# Antibody variants against a bacterial DUF6883 domain-containing protein

The target is a bacterial DUF6883 domain-containing protein.

Target sequence: MELPNAGSAIVTTDKLRAYLLSDAHPVGQYKALFFKNLGYDEADADILRQDLLNIAAEQEISDSQQSAYGTKYIVDGPVRTPSGNEVSIRTVWIVESGTSEPRLVTAYPI

Starting antibody Fv, with the heavy and light chains each numbered sequentially: VH: QVQLVQSGAEVKKPGASVKVSCKASGYTFTSYGINWVRQAPGQGLEWMGEILPDIGITYYDEKFQGRVTMTRDTSISTAYMELSRLRSDDTAVYYCARLDHKRSDSPDYWGQGTTVTVSS VL: DIQMTQSPSFLSASVGDRVTITCRASQSIISQLAWYQQKPEKAPKRLIYKVSNLASGVPSRFSGSGSGTEFTLTISSLQPEDFATYYCQQKFEPFTTFGQGTKLEIK

All structures and binding effects described here are computed predictions, and none is an experimental measurement.

## Step 1: light p.Lys50Met

Light Lys50, in CDR-L2, only grazes target Ser62 and Asp63. Carrying p.Lys50Met, the modelled complex appears far less stable than that of the parent sequence, meaning the best design so far.

The variant has no reliable pose, and such faint original contacts do not explain the drop. One possibility is that a positive charge is useful near acidic target Asp63. Lysine stays.

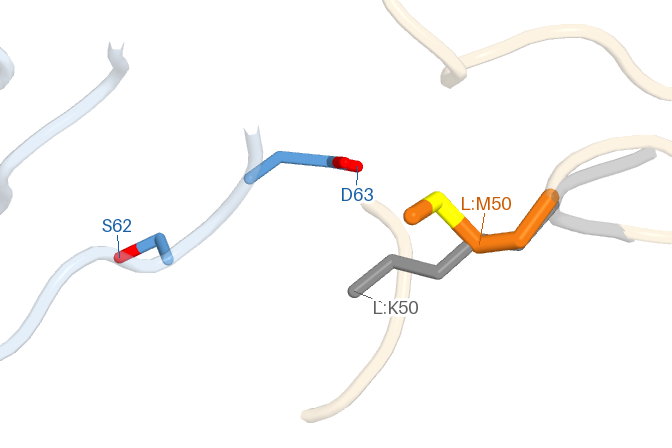
Light p.Lys50Met laid onto the parent's pose, with the old side chain in gray, the new one in orange, and target Ser62 and Asp63 in blue. These views use one predicted model apiece and draw its polar contacts as dashes; a bond that most other predictions lack is treated as absent in the text.

## Step 2: light p.Ile30Arg

Light Ile30, in CDR-L1, rests against target strand residues Asp63, Gln65, Lys72 and Ile74. For the binder carrying p.Ile30Arg, predicted association is strongly disfavored relative to the parent sequence.

No dependable binding geometry emerges. Arginine is probably too long and too charged for a site bordered by target Ile74 and Lys72, and it is dropped.

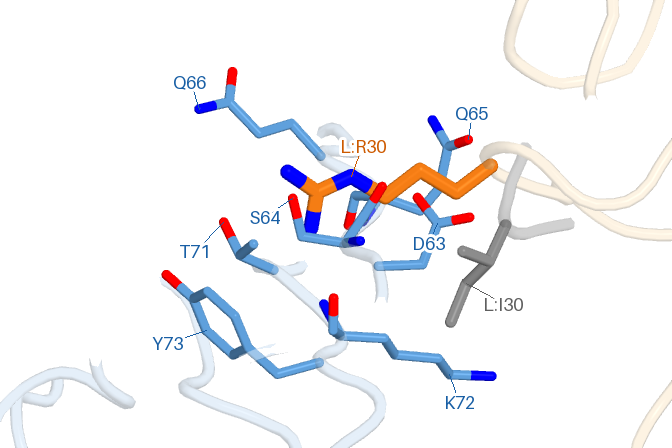
Light p.Ile30Arg laid onto the parent's pose, near target Asp63, Gln65 and Lys72.

## Step 3: light p.Ser28Lys and p.Glu93Asp

Light Ser28, in CDR-L1, brushes target Gln65, while light Glu93, in CDR-L3, lies against target Tyr108. Introduce p.Ser28Lys and p.Glu93Asp, and what you get is a steep decline in predicted binding.

The antibody cannot be placed with confidence. Lysine adds bulk and charge, and aspartate offers less carbon to lay against a ring, so either could be responsible. Neither is kept.

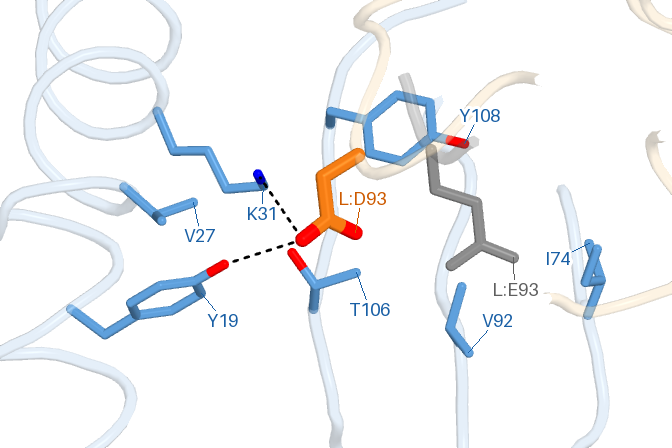
Light p.Glu93Asp, with target residues including Lys31, Val92 and Tyr108.

## Step 4: heavy p.His101Trp

Heavy His101, in CDR-H3, touches target Ile110 and hydrogen-bonds through its backbone to target Arg90. With p.His101Trp, the computed complex looks much less stable than the parent's.

There is no trustworthy pose to inspect, but tryptophan's larger ring system may not fit without displacing that backbone. Histidine remains.

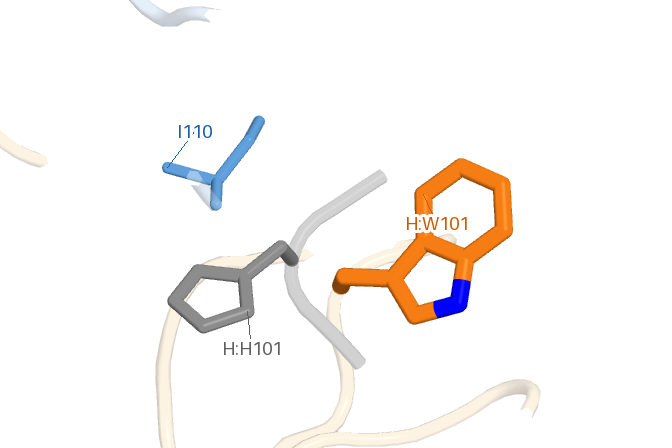
Heavy p.His101Trp laid onto the parent's pose, beside target Ile110.

## Step 5: light p.Ile30Leu and p.Glu93Gly

Light Ile30 sits on target Asp63, Gln65, Lys72 and Ile74, and light Glu93 on target Tyr108. For the binder carrying p.Ile30Leu and p.Glu93Gly, predicted association is favored over the parent sequence, and both replacements are carried forward.

Light Leu30 contacts target Ser64, Gln65, Lys72 and Ile74, and the backbone of light Gly93 hydrogen-bonds to target Tyr108. Neighbors join in: the light Ser31 backbone bonds to target Asp63, light Gln32 meets target Ile74, and light Phe92 meets target Val92. Leucine's different branching and glycine's flexibility may let the loops settle closer, though neither replacement can be credited alone.

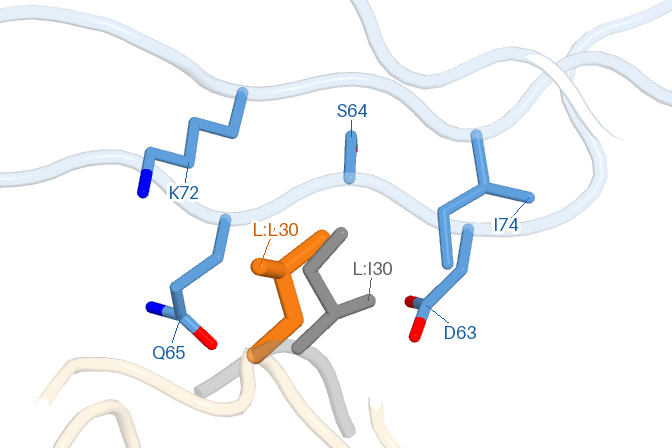
Light p.Ile30Leu among target Asp63, Ser64, Gln65, Lys72 and Ile74.

## Step 6: heavy p.Gly56Asn

Heavy Gly56, in CDR-H2, makes no lasting contact with the target. Introduce p.Gly56Asn and you get no real shift in predicted binding.

Asparagine does not engage the target either, which probably explains the tolerance. The parent keeps glycine.

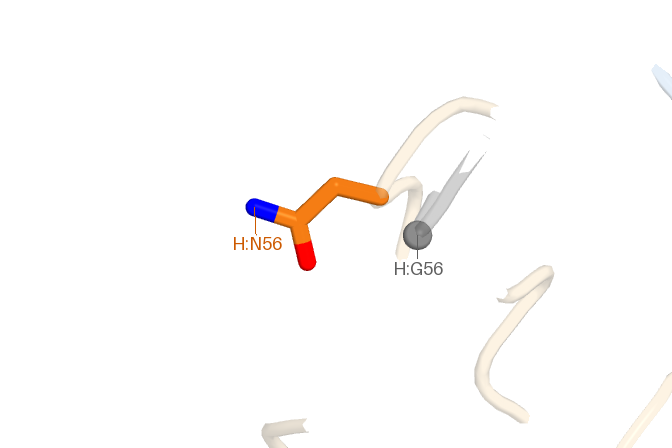
Heavy p.Gly56Asn, with no target residue close enough to draw.

## Step 7: light p.Pro94Lys

Light Pro94, in CDR-L3, leans on target Tyr108. Carrying p.Pro94Lys, the modelled complex appears far less stable than the parent's.

Lysine still reaches target Tyr108, but it brings a positive charge close to target Lys31, and light Phe92 loses touch with target Val92. Repulsion is a likely cause, perhaps compounded by the loss of proline's rigidity. Proline stays.

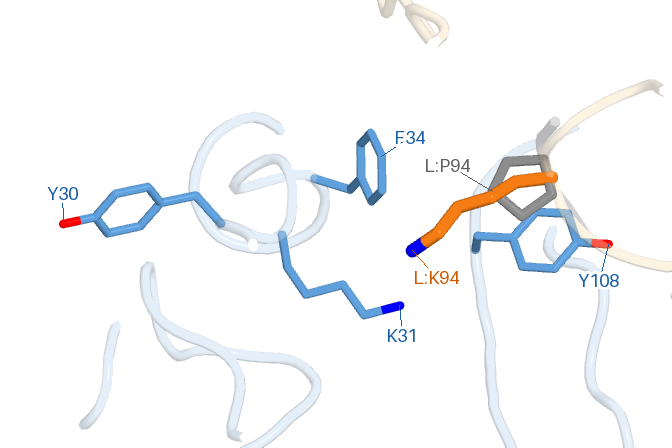
Light p.Pro94Lys with target Tyr30, Lys31, Phe34 and Tyr108.

## Step 8: heavy p.Asp105Tyr and light p.Gly93Glu

Heavy Asp105, in CDR-H3, forms a salt bridge with target Arg90, and the light Gly93 backbone bonds to target Tyr108. With heavy p.Asp105Tyr and light p.Gly93Glu, predicted association is on par with the parent sequence, so neither is adopted.

Heavy Tyr105 lies against target Arg90 and hydrogen-bonds to target Asp76, while light Glu93 only skims target Lys31 and Tyr108. Light Gln32 gains hydrogen bonds to target Asp63 and Arg90, and the light Phe92 backbone bonds to target Tyr108, but heavy His101 loses its backbone bond to target Arg90. The gains and losses plausibly cancel.

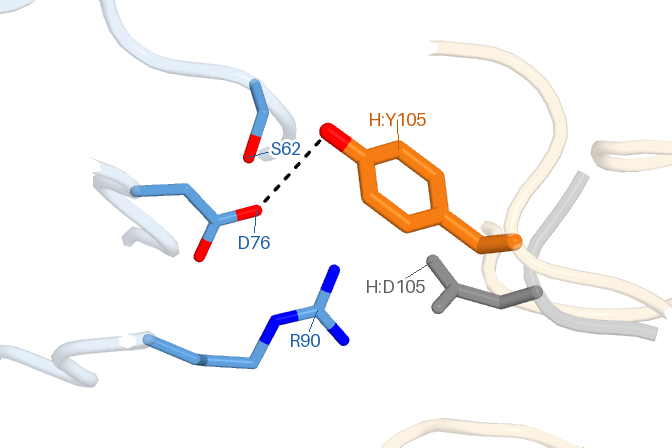
Heavy p.Asp105Tyr with target Ser62, Asp76 and Arg90.

## Step 9: heavy p.Asp54Asn

Heavy Asp54, in CDR-H2, has no persistent partner on the target. Introduce p.Asp54Asn and the result is an improvement in predicted binding. It joins the parent sequence.

Asparagine has no persistent partner either, so contacts do not explain the gain. Removing a negative charge might affect longer-range electrostatics or the loop's shape.

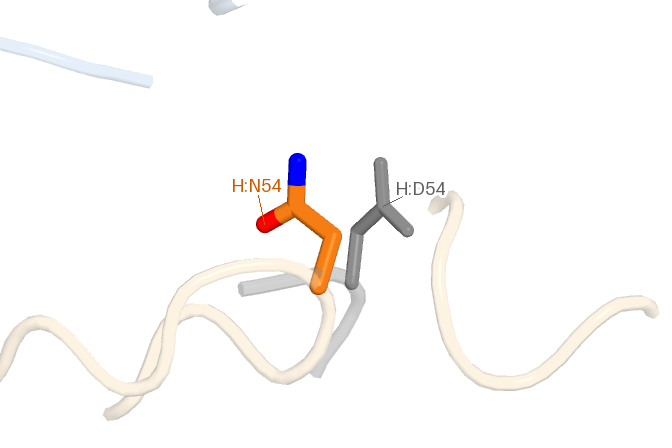
Heavy p.Asp54Asn, with no target residue near enough to show.

## Step 10: light p.Gln32His and p.Pro94Met

Light Gln32, in CDR-L1, touches target Ile74, and light Pro94 now rests against target Lys31 and Tyr108. Carrying p.Gln32His and p.Pro94Met, the complex is predicted to be less stable than the parent's.

Light His32 keeps the contact with target Ile74 and hydrogen-bonds to target Asp63, while light Met94 meets target Phe34 and Tyr108. However, light Leu30 parts from target Lys72, and light Phe92 from target Val92. The new contacts may come at the expense of the surrounding fit, with either replacement possibly to blame. Both are set aside.

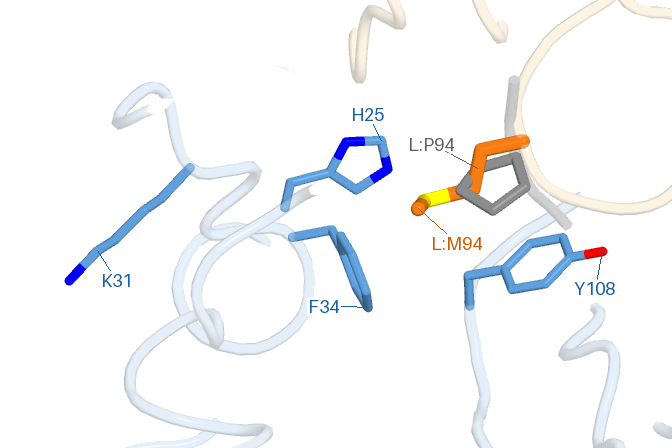
Light p.Pro94Met with target His25, Lys31, Phe34 and Tyr108.

## Step 11: light p.Gln32Glu

Light Gln32, which lies against target Ile74, now changes alone. For the binder carrying p.Gln32Glu, computed association is disfavored relative to the parent sequence.

The pose shifts, leaving glutamate in only glancing contact with target Ile74 and Arg90. Light Leu30 lifts away from target Asp63 and Ser64, and light Ser31 loses its backbone bond to target Asp63. Glutamate has nearly the shape of glutamine, so repulsion from that aspartate is the likeliest reason. Glutamine is retained.

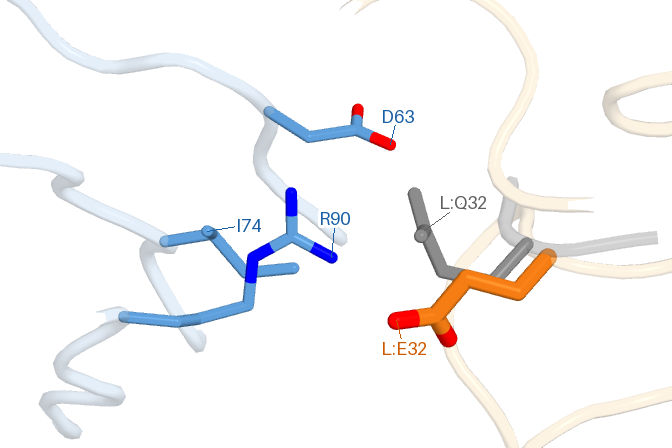
Light p.Gln32Glu with target Asp63, Ile74 and Arg90.

## Step 12: heavy p.Leu52Asn

Heavy Leu52, in CDR-H2, covers target Pro109 and Ile110. Introduce p.Leu52Asn and what you get is a decline in expected binding.

Asparagine trades that packing for a hydrogen bond to the backbone of target Ile110, and light Pro94 loses contact with target Lys31. A polar group must give up bonds to water to enter an interface, so the new bond probably cannot repay the lost hydrophobic contact. Leucine stays.

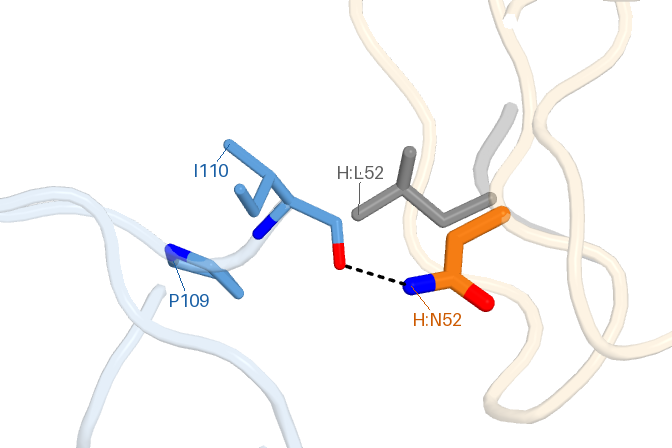
Heavy p.Leu52Asn beside target Pro109 and Ile110.

## Step 13: heavy p.Asp105Leu and light p.Phe95Gly

Heavy Asp105 pairs with the charge of target Arg90, and light Phe95, in CDR-L3, sits against target Tyr30. With heavy p.Asp105Leu and light p.Phe95Gly, the modelled complex appears about as stable as before, and the parent sequence is unchanged.

Heavy Leu105 contacts target Ile110, while light Gly95 holds no contact. Heavy His101 lets go of target Arg90 and Ile110, but heavy Ile55 reaches target Asn85 and light Gln32 hydrogen-bonds to target Asp63 and Arg90. Neither the salt bridge nor the aromatic contact seems indispensable, although a gain from one replacement could mask a loss from the other.

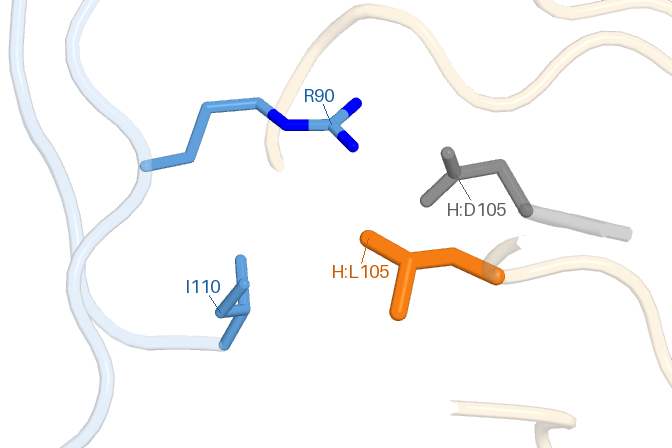
Heavy p.Asp105Leu with target Arg90 and Ile110.

## Step 14: heavy p.Ile57Val

Heavy Ile57, in CDR-H2, nestles against target Leu38 and Pro109. For the binder carrying p.Ile57Val, predicted association is level with the parent sequence.

Valine keeps target Pro109 and touches target Phe34 in place of Leu38. This nonpolar patch apparently accepts either branched side chain, and isoleucine remains.

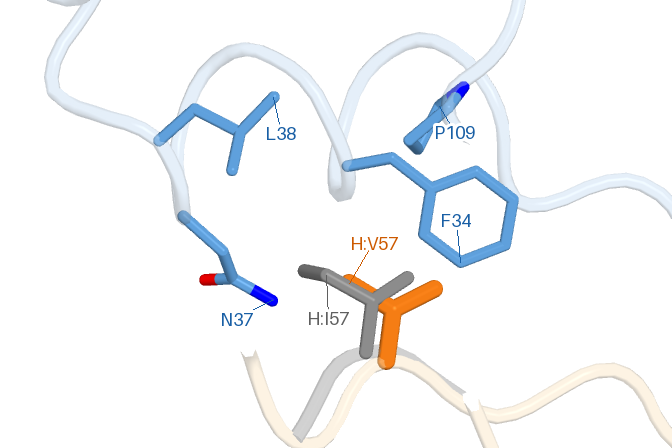
Heavy p.Ile57Val with target Phe34, Asn37, Leu38 and Pro109.

## Step 15: heavy p.Asp105Ser

Heavy Asp105, the salt-bridge partner of target Arg90, is now replaced on its own. Introduce p.Asp105Ser and predicted binding improves, so serine enters the parent sequence.

Serine hydrogen-bonds to target Arg90. Light Gln32 gains bonds to target Asp63 and Arg90, and light Lys50 bonds to the backbone of target Ser62. Light Gln32 makes the same gains in steps 8 and 13, which suggests that removing the aspartate frees the arginine for other partners. Unlike those paired variants, this one also preserves the backbone bond from heavy His101, perhaps because serine is small.

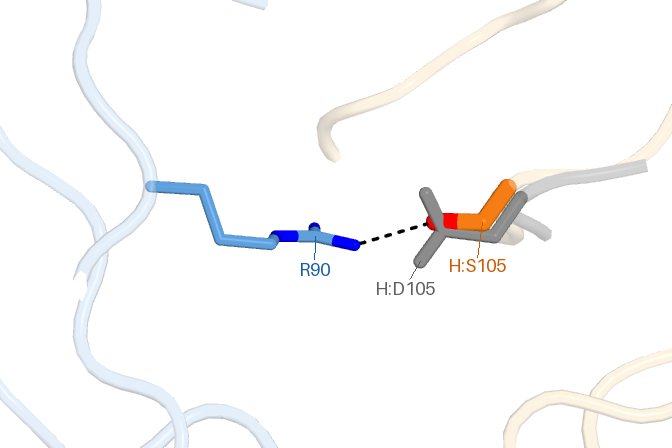
Heavy p.Asp105Ser beside target Arg90.

## Step 16: light p.Leu30Val

Light Leu30 spans target Asp63, Ser64, Gln65, Lys72 and Ile74. Carrying p.Leu30Val, the computed complex appears less stable than the parent's.

Valine touches the same residues, but its neighbors rearrange. Light Ser31 exchanges its backbone and side-chain bonds to target Asp63 for a bond to target Gln65, which loses its bond to light Ser28. The shorter side chain may seat the loop less favorably for these polar contacts. Leucine is kept.

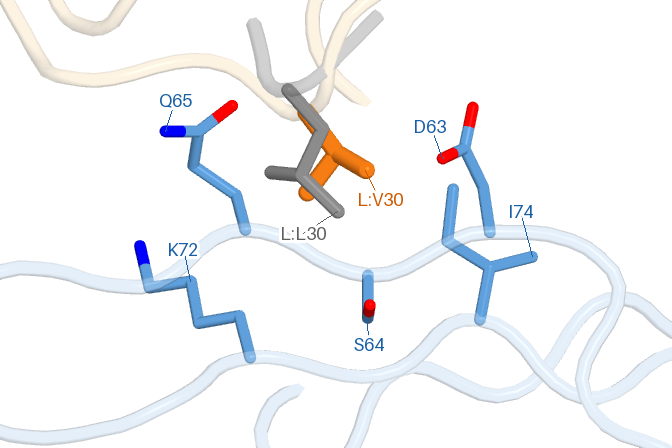
Light p.Leu30Val among target Asp63, Ser64, Gln65, Lys72 and Ile74.

## What this target wants from a binder

The best design of the series combines light p.Ile30Leu and p.Glu93Gly with heavy p.Asp54Asn and p.Asp105Ser. It is predicted to bind far better than the start, and its interface is modelled with confidence.

Final sequence: VH: QVQLVQSGAEVKKPGASVKVSCKASGYTFTSYGINWVRQAPGQGLEWMGEILPNIGITYYDEKFQGRVTMTRDTSISTAYMELSRLRSDDTAVYYCARLDHKRSSSPDYWGQGTTVTVSS VL: DIQMTQSPSFLSASVGDRVTITCRASQSILSQLAWYQQKPEKAPKRLIYKVSNLASGVPSRFSGSGSGTEFTLTISSLQPEDFATYYCQQKFGPFTTFGQGTKLEIK

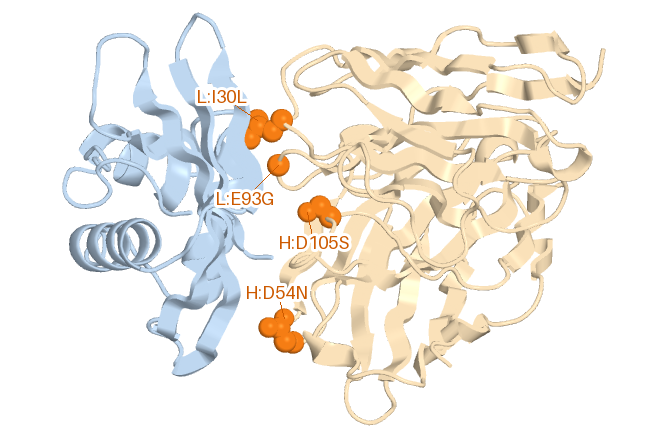
The whole final complex, with the target in pale blue, the binder in pale orange, and side chains that differ from the start as orange spheres.

On the light chain, the predictions favor a medium-sized hydrophobic residue at position 30, preferably leucine, against the target strands around Gln65 and Ile74. Light Ser28, Ser31 and a neutral Gln32 supply hydrogen bonds across target Gln65, Asp63 and Arg90, and lysine is preferred to methionine at light position 50. Light Phe92 covers target Ile74 and Val92, while light Gly93 and Pro94 meet target Tyr108, although glycine's own contribution is never isolated.

On the heavy chain, they favor nonpolar side chains at positions 52 and 57 for the patch formed by target Phe34, Leu38, Pro109 and Ile110. Heavy Tyr59 joins that patch and heavy Ile55 touches target Val87, but neither is varied. Target Arg90 is best served by the backbone of heavy His101 and a small, neutral hydrogen-bonding residue at heavy position 105. Asparagine is preferred to aspartate at heavy position 54, for reasons the contacts leave open.

The predictions argue against arginine or valine at light position 30, a negative charge at light position 32, a positive charge at light position 94, a polar substitute for heavy Leu52, and tryptophan's bulk at heavy position 101. Overall, they favor side chains that suit their own site while leaving their neighbors' contacts intact.